# Antibody Fv substitutions against a Salinibacterium N-acetyltransferase

The target was an N-acetyltransferase from an unclassified Salinibacterium.

Target sequence: MHDVNPLQHSTADVAATASIAATARIWHYAQVRENAVIGENCVIGRGAYVGTGVDVGDNCKIQNYALVYEPATLGRGVFIGPAVVLTNDHFPRAINADGSVKSADDWMPVGVDIREGASIGANSTCIAPLVIGRWALVGAGSVVVKDVPDFALVVGSPARRIGWVGTAGHPLTQTSPGHWECPVTGARYQETATDLLIEVQDS

Starting Fv, numbered sequentially along each chain: VH: EVQLVESGGGLVQPGGSLRLSCAASGFTLSSYWMHWVRQAPGKGLEWVAKILPNQGLTYYADSVKGRFTISADTSKNTAYLQMNSLRAEDTAVYYCSRADKDVSARTLAYWGQGTLVTVSS VL: DIQMTQSPSSLSASVGDRVTITCRASQDGVRLVAWYQQKPGKAPKLLIYSATSLLSGVPSRFSGSRSGTDFTLTISSLQPEDFATYYCQQGYDFRPFTFGQGTKVEIK

Co-folded model of the target and the binder:
């Protein structure tokens, strides 16, 4: 039985060994498993699941019914859309090849690492093992099977990069070969290698 | 009881090859991340490679990529590190280690005693 | 890859002293840091996982903390058995784990 916390709804199932920042808000029927770490100002939506030992950085939003299976990590400012699944079993089976029931000793979770500022659109599935780069945007309904570069905009099943996005989340427009700009903020970005984009810092 | 016993270290000339073994007991090796970590004399720890045998996943440090191969033989409950094109800077004590499912898959909770590899002419 | 810069490289202390060791991550958002103790001729021993969590059986005088990209191992009252080398390790990027350079804690 948890003590009353005004930011944790009474229907949420928060394990006693979870480390939850005082500013984190946990909504109806969410489950936060043992030893999970939830950073400052996070929002854990209705019915969302945060697995054992999952690390959630500051300022994350995990929307309703998202499933964040261990050993996933979320950097600061990550957005996980509603009904997103981060998988953790690379070769899922209910039974071993000999017919015996697969137990915890028969497999080990692998995780999805989502870097700072990235956003995963509603109803997407991210197939572990996987790295989603900083400020990347995964379009809703995507199935991501390969690492996503920083600032990449990926969509589809299987997801493919169709462009770049800036930190404001808007698609970038190409201003010259290897040079990109946010049409809303004017921020500039430069390709430094194949599939490698960085933000250009002006003085 | 979880135990890891490394073997196969020794003296080898530059450009030579050596295979290290990590015999595991008290658990089924094929379903755990198994790591190699090395420590040059008087130096710090350096992660080398890891394998998750039943999922066919392997990862290597850049310093050994292309020269070292991590593998496992599930029938012998043993992990291996095949080291080719050895260099003087590969001289180190090599530790085998296992991740822990209950604490964190991202830490090295169990360690063997280490085996010394010396690369010298 | 994520670099872990550990300081100091060595320190001298007396039994009963409060000892603090710092490890700085090269990237923002790194939170999964482990601390290890290693005595001469022995394998490393896990003390702290996930930056602040004390492994069962490790004395309560050990603690870990995080402030931004800085991670700290603290020994509140140094004991004779605590003279050893300490390493931090990042596990945020699970593919290439990386260690700090180590901090040798010596008797004064």
């Amino acid at each position: 039985m948890h003590d009353v916390n005004p930011l944790q709804h009474s229907t949420a199932d928060v394990a006693a060994t979870a480390s939850i920042a005082a500013t984190a808000r946990i909504w109806h029927y969410a489950q936060v498993r043992e030893n999970a770490v939830i950073g400052e100002n996070c929002v854990i939506g209705r019915g969302a699941y945060v697995g054992t030992g999952v690390d959630v950085g500051d300022n994350c939003k995990i929307q309703n019914y998202a499933l964040v299976y261990e050993p996933a990590t979320l950097g600061r400012g990550v957005f996980i859309g509603p009904a997103v699944v981060l998988t953790n079993d690379h070769f899922p089976r209910a039974i071993n090849a000999d017919g015996s029931v697969k137990s915890a000793d028969d497999w080990m979770p692998v995780g999805v690492d989502i870097r700072e500022g990235a956003s995963i659109g509603a109803n997407s599935t991210c197939i572990a093992p996987l790295v989603i780069g900083r400020w990347a945007l995964v379009g809703a309904g995507s199935v991501v099977v390969k690492d996503v570069p920083d600032f990449a905009l990926v969509v589809g099943s299987p997801a493919r990069r169709i462009g770049w996005v800036g930190t404001a989340g808007h698609p970038l427009t190409q201003t010259s070969p290897g040079h990109w700009e946010c049409p809303v903020t004017g921020a500039r970005y430069q390709e430094t290698a194949t599939d490698l984009l960085i933000e250009v810092q002006d003085s | 009881e979880v135990q890891l016993v490394e073997s196969g270290g020794g003296l080898v000339q530059p450009g030579g090859s050596l295979r290290l073994s990590c015999a595991a007991s008290g658990f089924t090796l094929s379903s755990y991340w198994m790591h190699w970590v090395r420590q040059a004399p008087g130096k710090g720890l350096e992660w080398v490679a890891k394998i998750l045998p039943n999922q066919g996943l392997t990862y290597y440090a850049d310093s050994v990529k292309g020269r070292f191969t991590i593998s496992a033989d599930t029938s012998k409950n043993t992990a291996y590190l095949q080291m080719n094109s050895l260099r003087a800077e590969d001289t180190a004590v090599y530790y085998c280690s296992r991740a822990d499912k209950d604490v964190s898959a991202r830490t090295l909770a169990y360690w063997g005693q280490g085996t010394l590899v010396t690369v010298s002419s | 890859d994520i670099q872990m810069t550990q300081s100091p490289s060595s320190l001298s202390a007396s039994v009963g002293d409060r000892v603090t060791i710092t490890c700085r991550a090269s990237q923002d958002g790194v939170r999964l840091v482990a601390w290890y103790q290693q005595k001469p001729g022995k394998a490393p021993k896990l003390l702290i996982y996930s930056a602040t969590s004390l492994l069962s059986g490790v004395p309560s005088r050990f603690s870990g903390s995080r402030s931004g990209t800085d991670f700290t191992l603290t020994i509140s009252s140094l004991q004779p058995e605590d003279f050893a080398t300490y390493y931090c390790q990042q596990g945020y990027d699970f593919r290439p784990f990386t260690f700090g350079q180590g901090t040798k804690v010596e008797i004064k």

All structures and binding effects were computed rather than measured.

## 1. Heavy-chain K101Y / light-chain D93Y

Heavy-chain Lys101 in CDR-H3 hydrogen-bonded to the target backbone at Ala104 and Trp107 and lay against Met108. Light-chain Asp93 in CDR-L3 formed a salt bridge with target Arg115, near the like-charged Asp113. Replacing both with tyrosine was computed to be unfavorable, so the starting design remained the reference. The mutant could not be placed reliably; lost polar contacts at either site may have mattered.

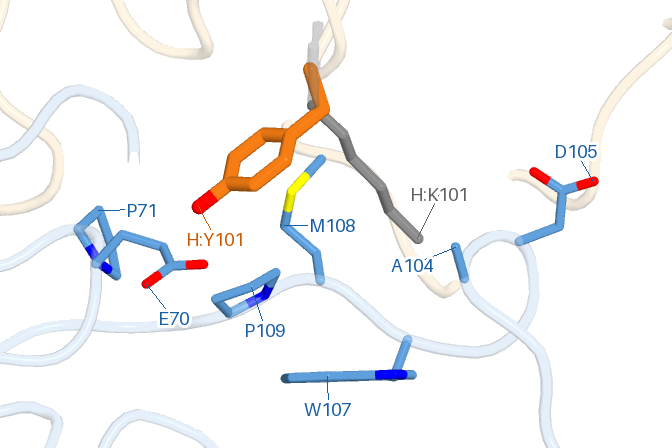
Heavy-chain K101Y, with the old side chain gray, the new one orange and target residues, including Ala104, Trp107 and Met108, blue. The close-ups each come from a single predicted structure, whose polar contacts are dashed; the text counts only contacts that most of the models share.

## 2. Heavy-chain A99S

Heavy-chain Ala99 in CDR-H3 only grazed target Met108. Predicted affinity rose with serine, and this mutant became the reference. The new hydroxyl found no consistent target partner, while heavy-chain Ser31 and light-chain Asp28 lost their packing against target Asp106 and Arg76, respectively. The contacts did not explain the gain.

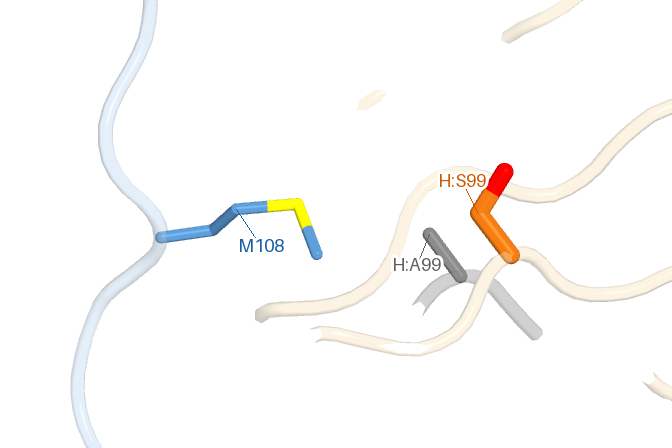
Heavy-chain A99S with target Met108.

## 3. Light-chain R31S

Light-chain Arg31 in CDR-L1 formed salt bridges with target Asp55 and Asp58 and rested against Gly57. Serine was predicted to be severely damaging and was dropped. No dependable binding mode emerged, plausibly because a short, neutral side chain could neither span this acidic loop nor complement its charge.

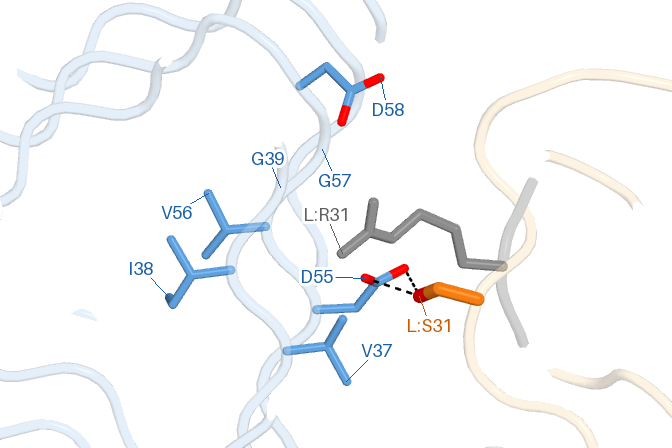
Light-chain R31S with target Asp55, Gly57 and Asp58.

## 4. Heavy-chain L57V/R106K

Heavy-chain Leu57 in CDR-H2 contacted target Pro129, and heavy-chain Arg106 in CDR-H3 hydrogen-bonded to the backbone of target Pro71. Predicted affinity fell sharply, and the reference stood. The mutant's placement was uncertain. Both substitutions preserved chemical class but shortened the side chain, so either may have left its partner out of reach.

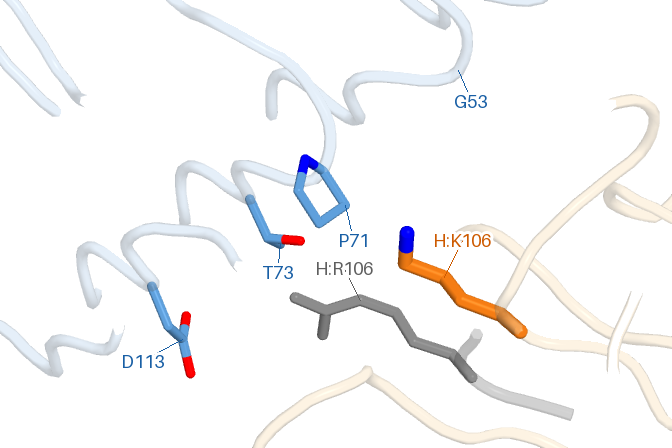
Heavy-chain R106K with target Gly53, Pro71 and Thr73.

## 5. Heavy-chain L57T

Here heavy-chain Leu57, the neighbor of target Pro129, was changed alone. Threonine was computed to be strongly unfavorable and was not kept. The model settled on no clear complex. A shorter, more polar side chain probably covered the nonpolar proline ring less well.

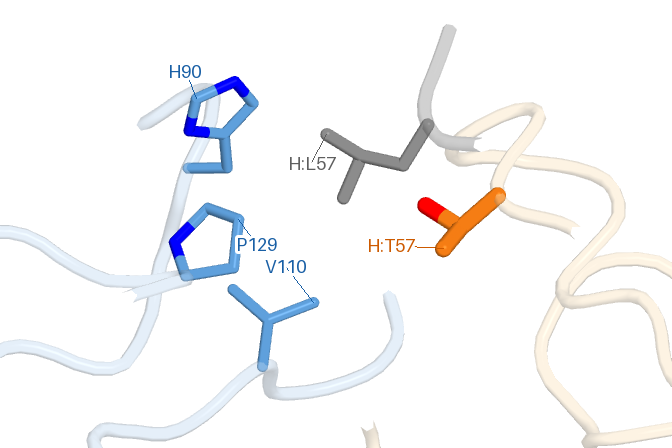
Heavy-chain L57T with target His90, Val110 and Pro129.

## 6. Heavy-chain Q55K/K101R

Heavy-chain Gln55 in CDR-H2 lay against target Phe91 and Val110 and hydrogen-bonded to the Met108 backbone. Heavy-chain Lys101 engaged target Ala104, Trp107 and Met108. The pair of substitutions was predicted to be very harmful, leaving the reference unchanged. New contacts could not be assigned reliably. Charge beside nonpolar residues, or a bulky guanidinium replacing lysine's amine, could have been responsible.

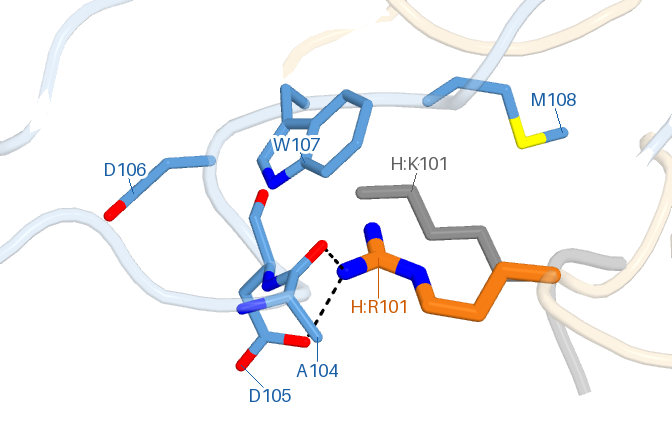
Heavy-chain K101R with target Ala104, Trp107 and Met108.

## 7. Heavy-chain N54E/Q55V

Heavy-chain Asn54 in CDR-H2 only brushed target Phe91, Asp106 and Trp107, while heavy-chain Gln55 contacted target Phe91, Val110 and Met108. The mutant was predicted to be advantageous and became the reference, retaining heavy-chain A99S. Its Glu54 leaned on target Trp107, and its Val55 sat against target His90 and Pro129. The new packing may have outweighed glutamine's lost hydrogen bond, although neither substitution could be credited alone.

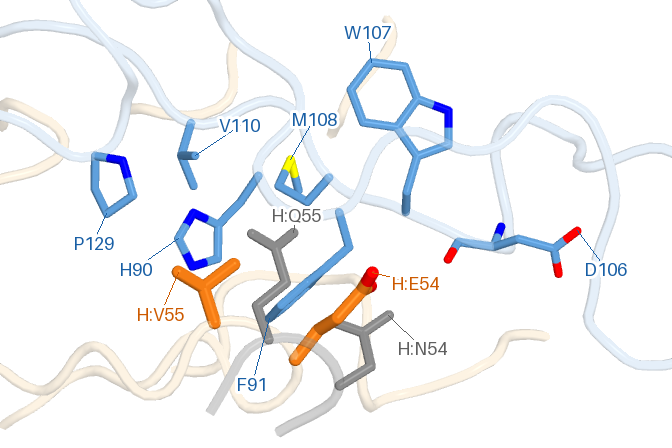
Heavy-chain N54E/Q55V with target His90, Phe91, Trp107 and Pro129.

## 8. Light-chain F94I

Light-chain Phe94 in CDR-L3 covered target Gly111, Asp113 and Pro129. With isoleucine, predicted affinity rose greatly, and the substitution joined the reference. Ile94 packed only against target Asp113, but light-chain Asp93 gained a hydrogen bond to the target Gly111 backbone, and heavy-chain Ser31 regained contact with target Asp106. Removing the ring may have let the surrounding loops seat better.

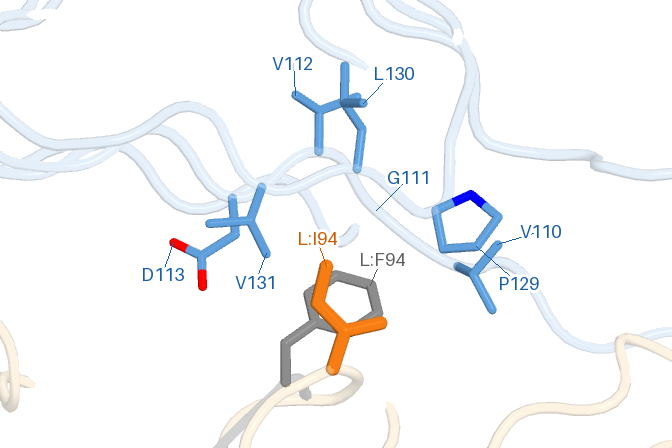
Light-chain F94I with target Gly111, Asp113 and Pro129.

## 9. Heavy-chain Y32P/V55T

Heavy-chain Tyr32 in CDR-H1 hydrogen-bonded to target Asp105, and heavy-chain Val55 touched target His90 and Pro129. The combination was computed to be highly unfavorable and was discarded. It gave no trustworthy structure. Proline removed the tyrosine hydroxyl and might have distorted the loop, while threonine added polarity at a packing site.

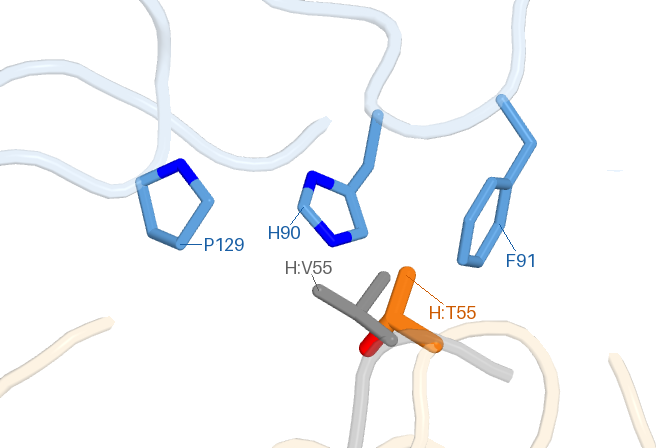
Heavy-chain V55T with target His90, Phe91 and Pro129.

## 10. Light-chain R31I/Y92V

Light-chain Arg31 formed a salt bridge with target Asp55, hydrogen-bonded to the Val56 backbone and touched Gly57. Light-chain Tyr92 in CDR-L3 hydrogen-bonded to target Asp55 and packed against it and Thr73. Predicted affinity fell steeply, so neither substitution was retained. The mutant's Ile31 still touched target Asp55 and its Val92 target Thr73, but their polar bonds were gone. Packing alone apparently did not satisfy the carboxylate, and a new contact between heavy-chain Tyr32 and target Met108 did not compensate.

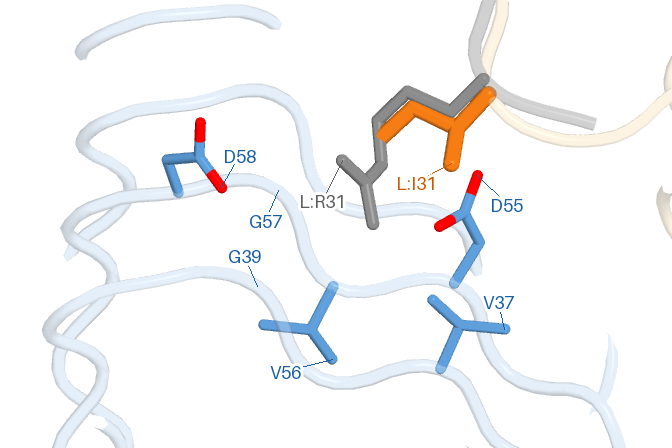
Light-chain R31I with target Asp55, Val56 and Gly57.

## 11. Heavy-chain L57Y / light-chain D93P

Heavy-chain Leu57 rested on target Pro129; light-chain Asp93 touched target Pro71 and hydrogen-bonded to the Gly111 backbone. This mutant was predicted to be very damaging and was set aside. Its binding mode was unresolved. Tyrosine may have been too bulky, or proline may have cost CDR-L3 its hydrogen bond and shape.

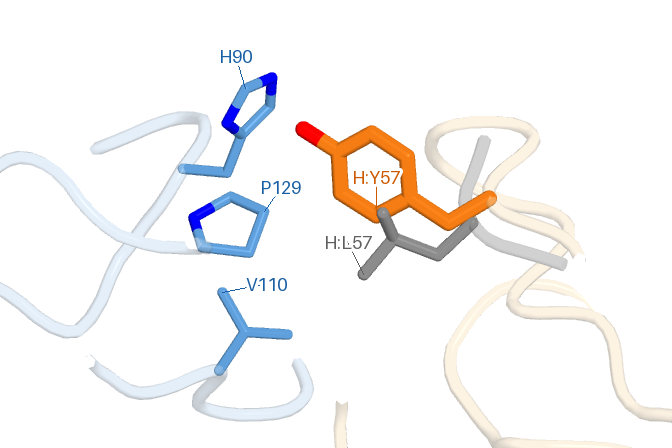
Heavy-chain L57Y with target His90, Val110 and Pro129.

## 12. Heavy-chain E54S

In the current reference, heavy-chain Glu54 merely skimmed target Phe91, Asp106, Trp107 and Met108. Serine was predicted to be harmless but no real improvement, so glutamate stayed. Ser54 grazed target Phe91, and heavy-chain Ser104 gained a hydrogen bond to the target Thr52 backbone. Glutamate's charge and length therefore seemed to contribute little.

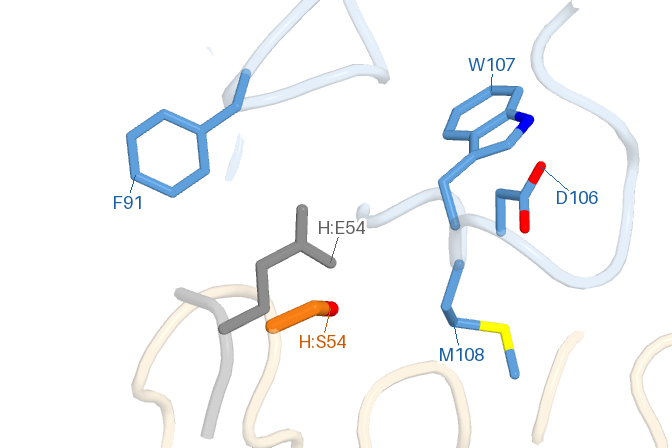
Heavy-chain E54S with target Phe91, Asp106, Trp107 and Met108.

## 13. Heavy-chain Y32N / light-chain I94F

Heavy-chain Tyr32 hydrogen-bonded to target Asp105, and light-chain Ile94 lay against target Asp113. Changing both was computed to be strongly unfavorable, and the reference was kept. The new Asn32 only brushed target Met108, while Phe94 covered target Val110, Gly111 and Pro129. Light-chain Asp93 lost its bond to target Gly111, and light-chain Arg31 its packing against target Gly57. This fitted the idea that the ring hindered its neighbors, though losing the Asp105 bond may also have contributed.

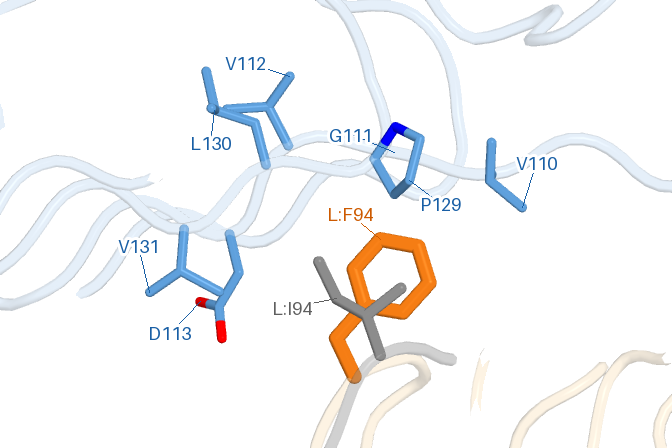
Light-chain I94F with target Val110, Gly111, Asp113 and Pro129.

## 14. Light-chain Y92R

Light-chain Tyr92 packed against target Asp55 and Thr73 and hydrogen-bonded to the former. Arginine was predicted to be harmful and was not adopted. It formed a salt bridge with Asp55 and still touched Thr73, but no longer packed against the aspartate. With light-chain Arg31 already supplying positive charge there, another cation was perhaps worth less than the ring.

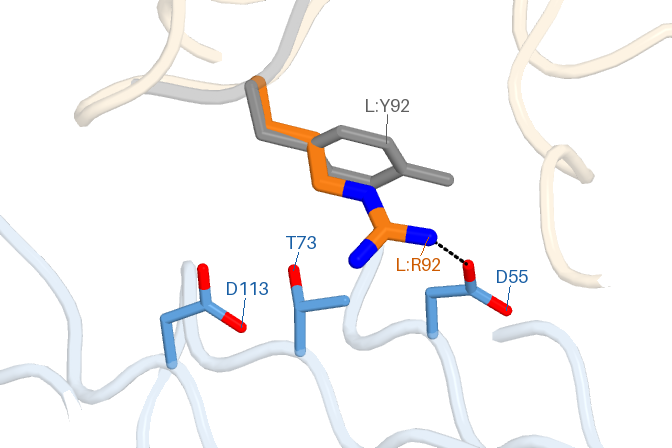
Light-chain Y92R with target Asp55, Thr73 and Asp113.

## 15. Heavy-chain Y32R / light-chain R31Y

Heavy-chain Tyr32 bonded to target Asp105, while light-chain Arg31 engaged target Asp55, Val56 and Gly57. Predicted affinity fell far below that of the reference, which stayed in place. No reliable arrangement was found. Tyrosine could not reproduce the salt bridge to Asp55, and arginine may have fitted poorly near Asp105 despite its complementary charge.

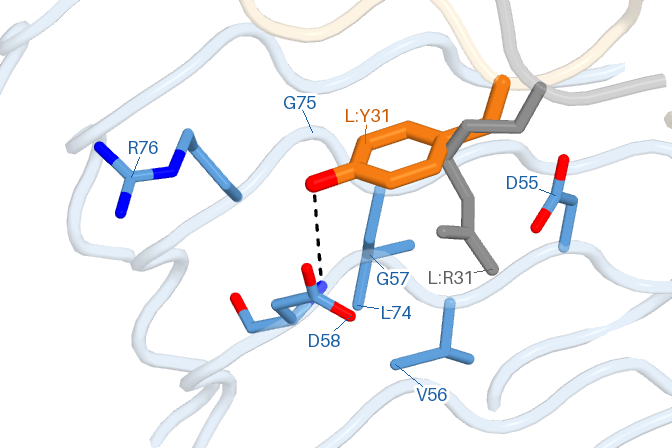
Light-chain R31Y with target Asp55, Val56, Gly57 and Asp58.

## 16. Heavy-chain V55T

Heavy-chain Val55 sat against target His90 and Pro129. Threonine alone was computed to be unfavorable, so valine remained. Thr55 kept the His90 contact but lost Pro129, although heavy-chain Glu54 gained a hydrogen bond to the target Met108 backbone. Because valine and threonine are similar in shape, the result suggested that this site preferred a methyl group to a hydroxyl.

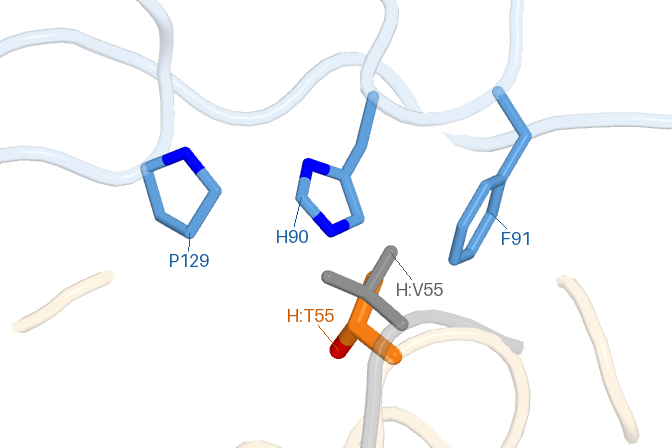
Heavy-chain V55T with target His90, Phe91 and Pro129.

## Final design and target preferences

The best design carried heavy-chain N54E/Q55V/A99S and light-chain F94I, with a predicted affinity far above that of the start.

Final Fv: VH: EVQLVESGGGLVQPGGSLRLSCAASGFTLSSYWMHWVRQAPGKGLEWVAKILPEVGLTYYADSVKGRFTISADTSKNTAYLQMNSLRAEDTAVYYCSRSDKDVSARTLAYWGQGTLVTVSS VL: DIQMTQSPSSLSASVGDRVTITCRASQDGVRLVAWYQQKPGKAPKLLIYSATSLLSGVPSRFSGSRSGTDFTLTISSLQPEDFATYYCQQGYDIRPFTFGQGTKVEIK

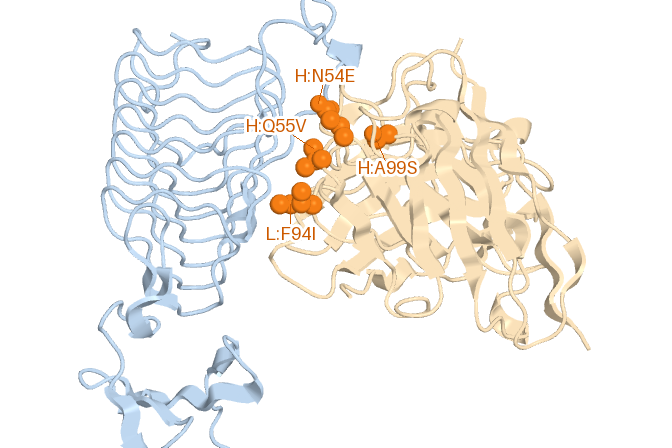
The whole final complex, with the target pale blue, the binder pale orange and side chains that differ from the start as orange spheres.

On the light chain, the predictions favored surrounding target Asp55 with a long cation, Arg31, and a hydrogen-bonding aromatic, Tyr92. They preferred isoleucine to phenylalanine at light-chain position 94, apparently because it let the neighboring Asp93 reach the target Gly111 backbone.

On the heavy chain, they favored aliphatic Val55 and Leu57 against target Pro129. Heavy-chain Tyr32 and Lys101 supplied hydrogen bonds to the target's Ala104–Trp107 stretch and seemed worth keeping, though each was changed only alongside another residue. Heavy-chain Trp33 and Leu52 provided nonpolar cover for target Met108 but were never varied. Heavy-chain position 54 accepted glutamate or serine, and position 99 favored serine over alanine for no evident reason.

Overall, the predictions argued against removing the polar partners of target Asp55, putting threonine beside target Pro129, or restoring the aromatic ring beside target Gly111.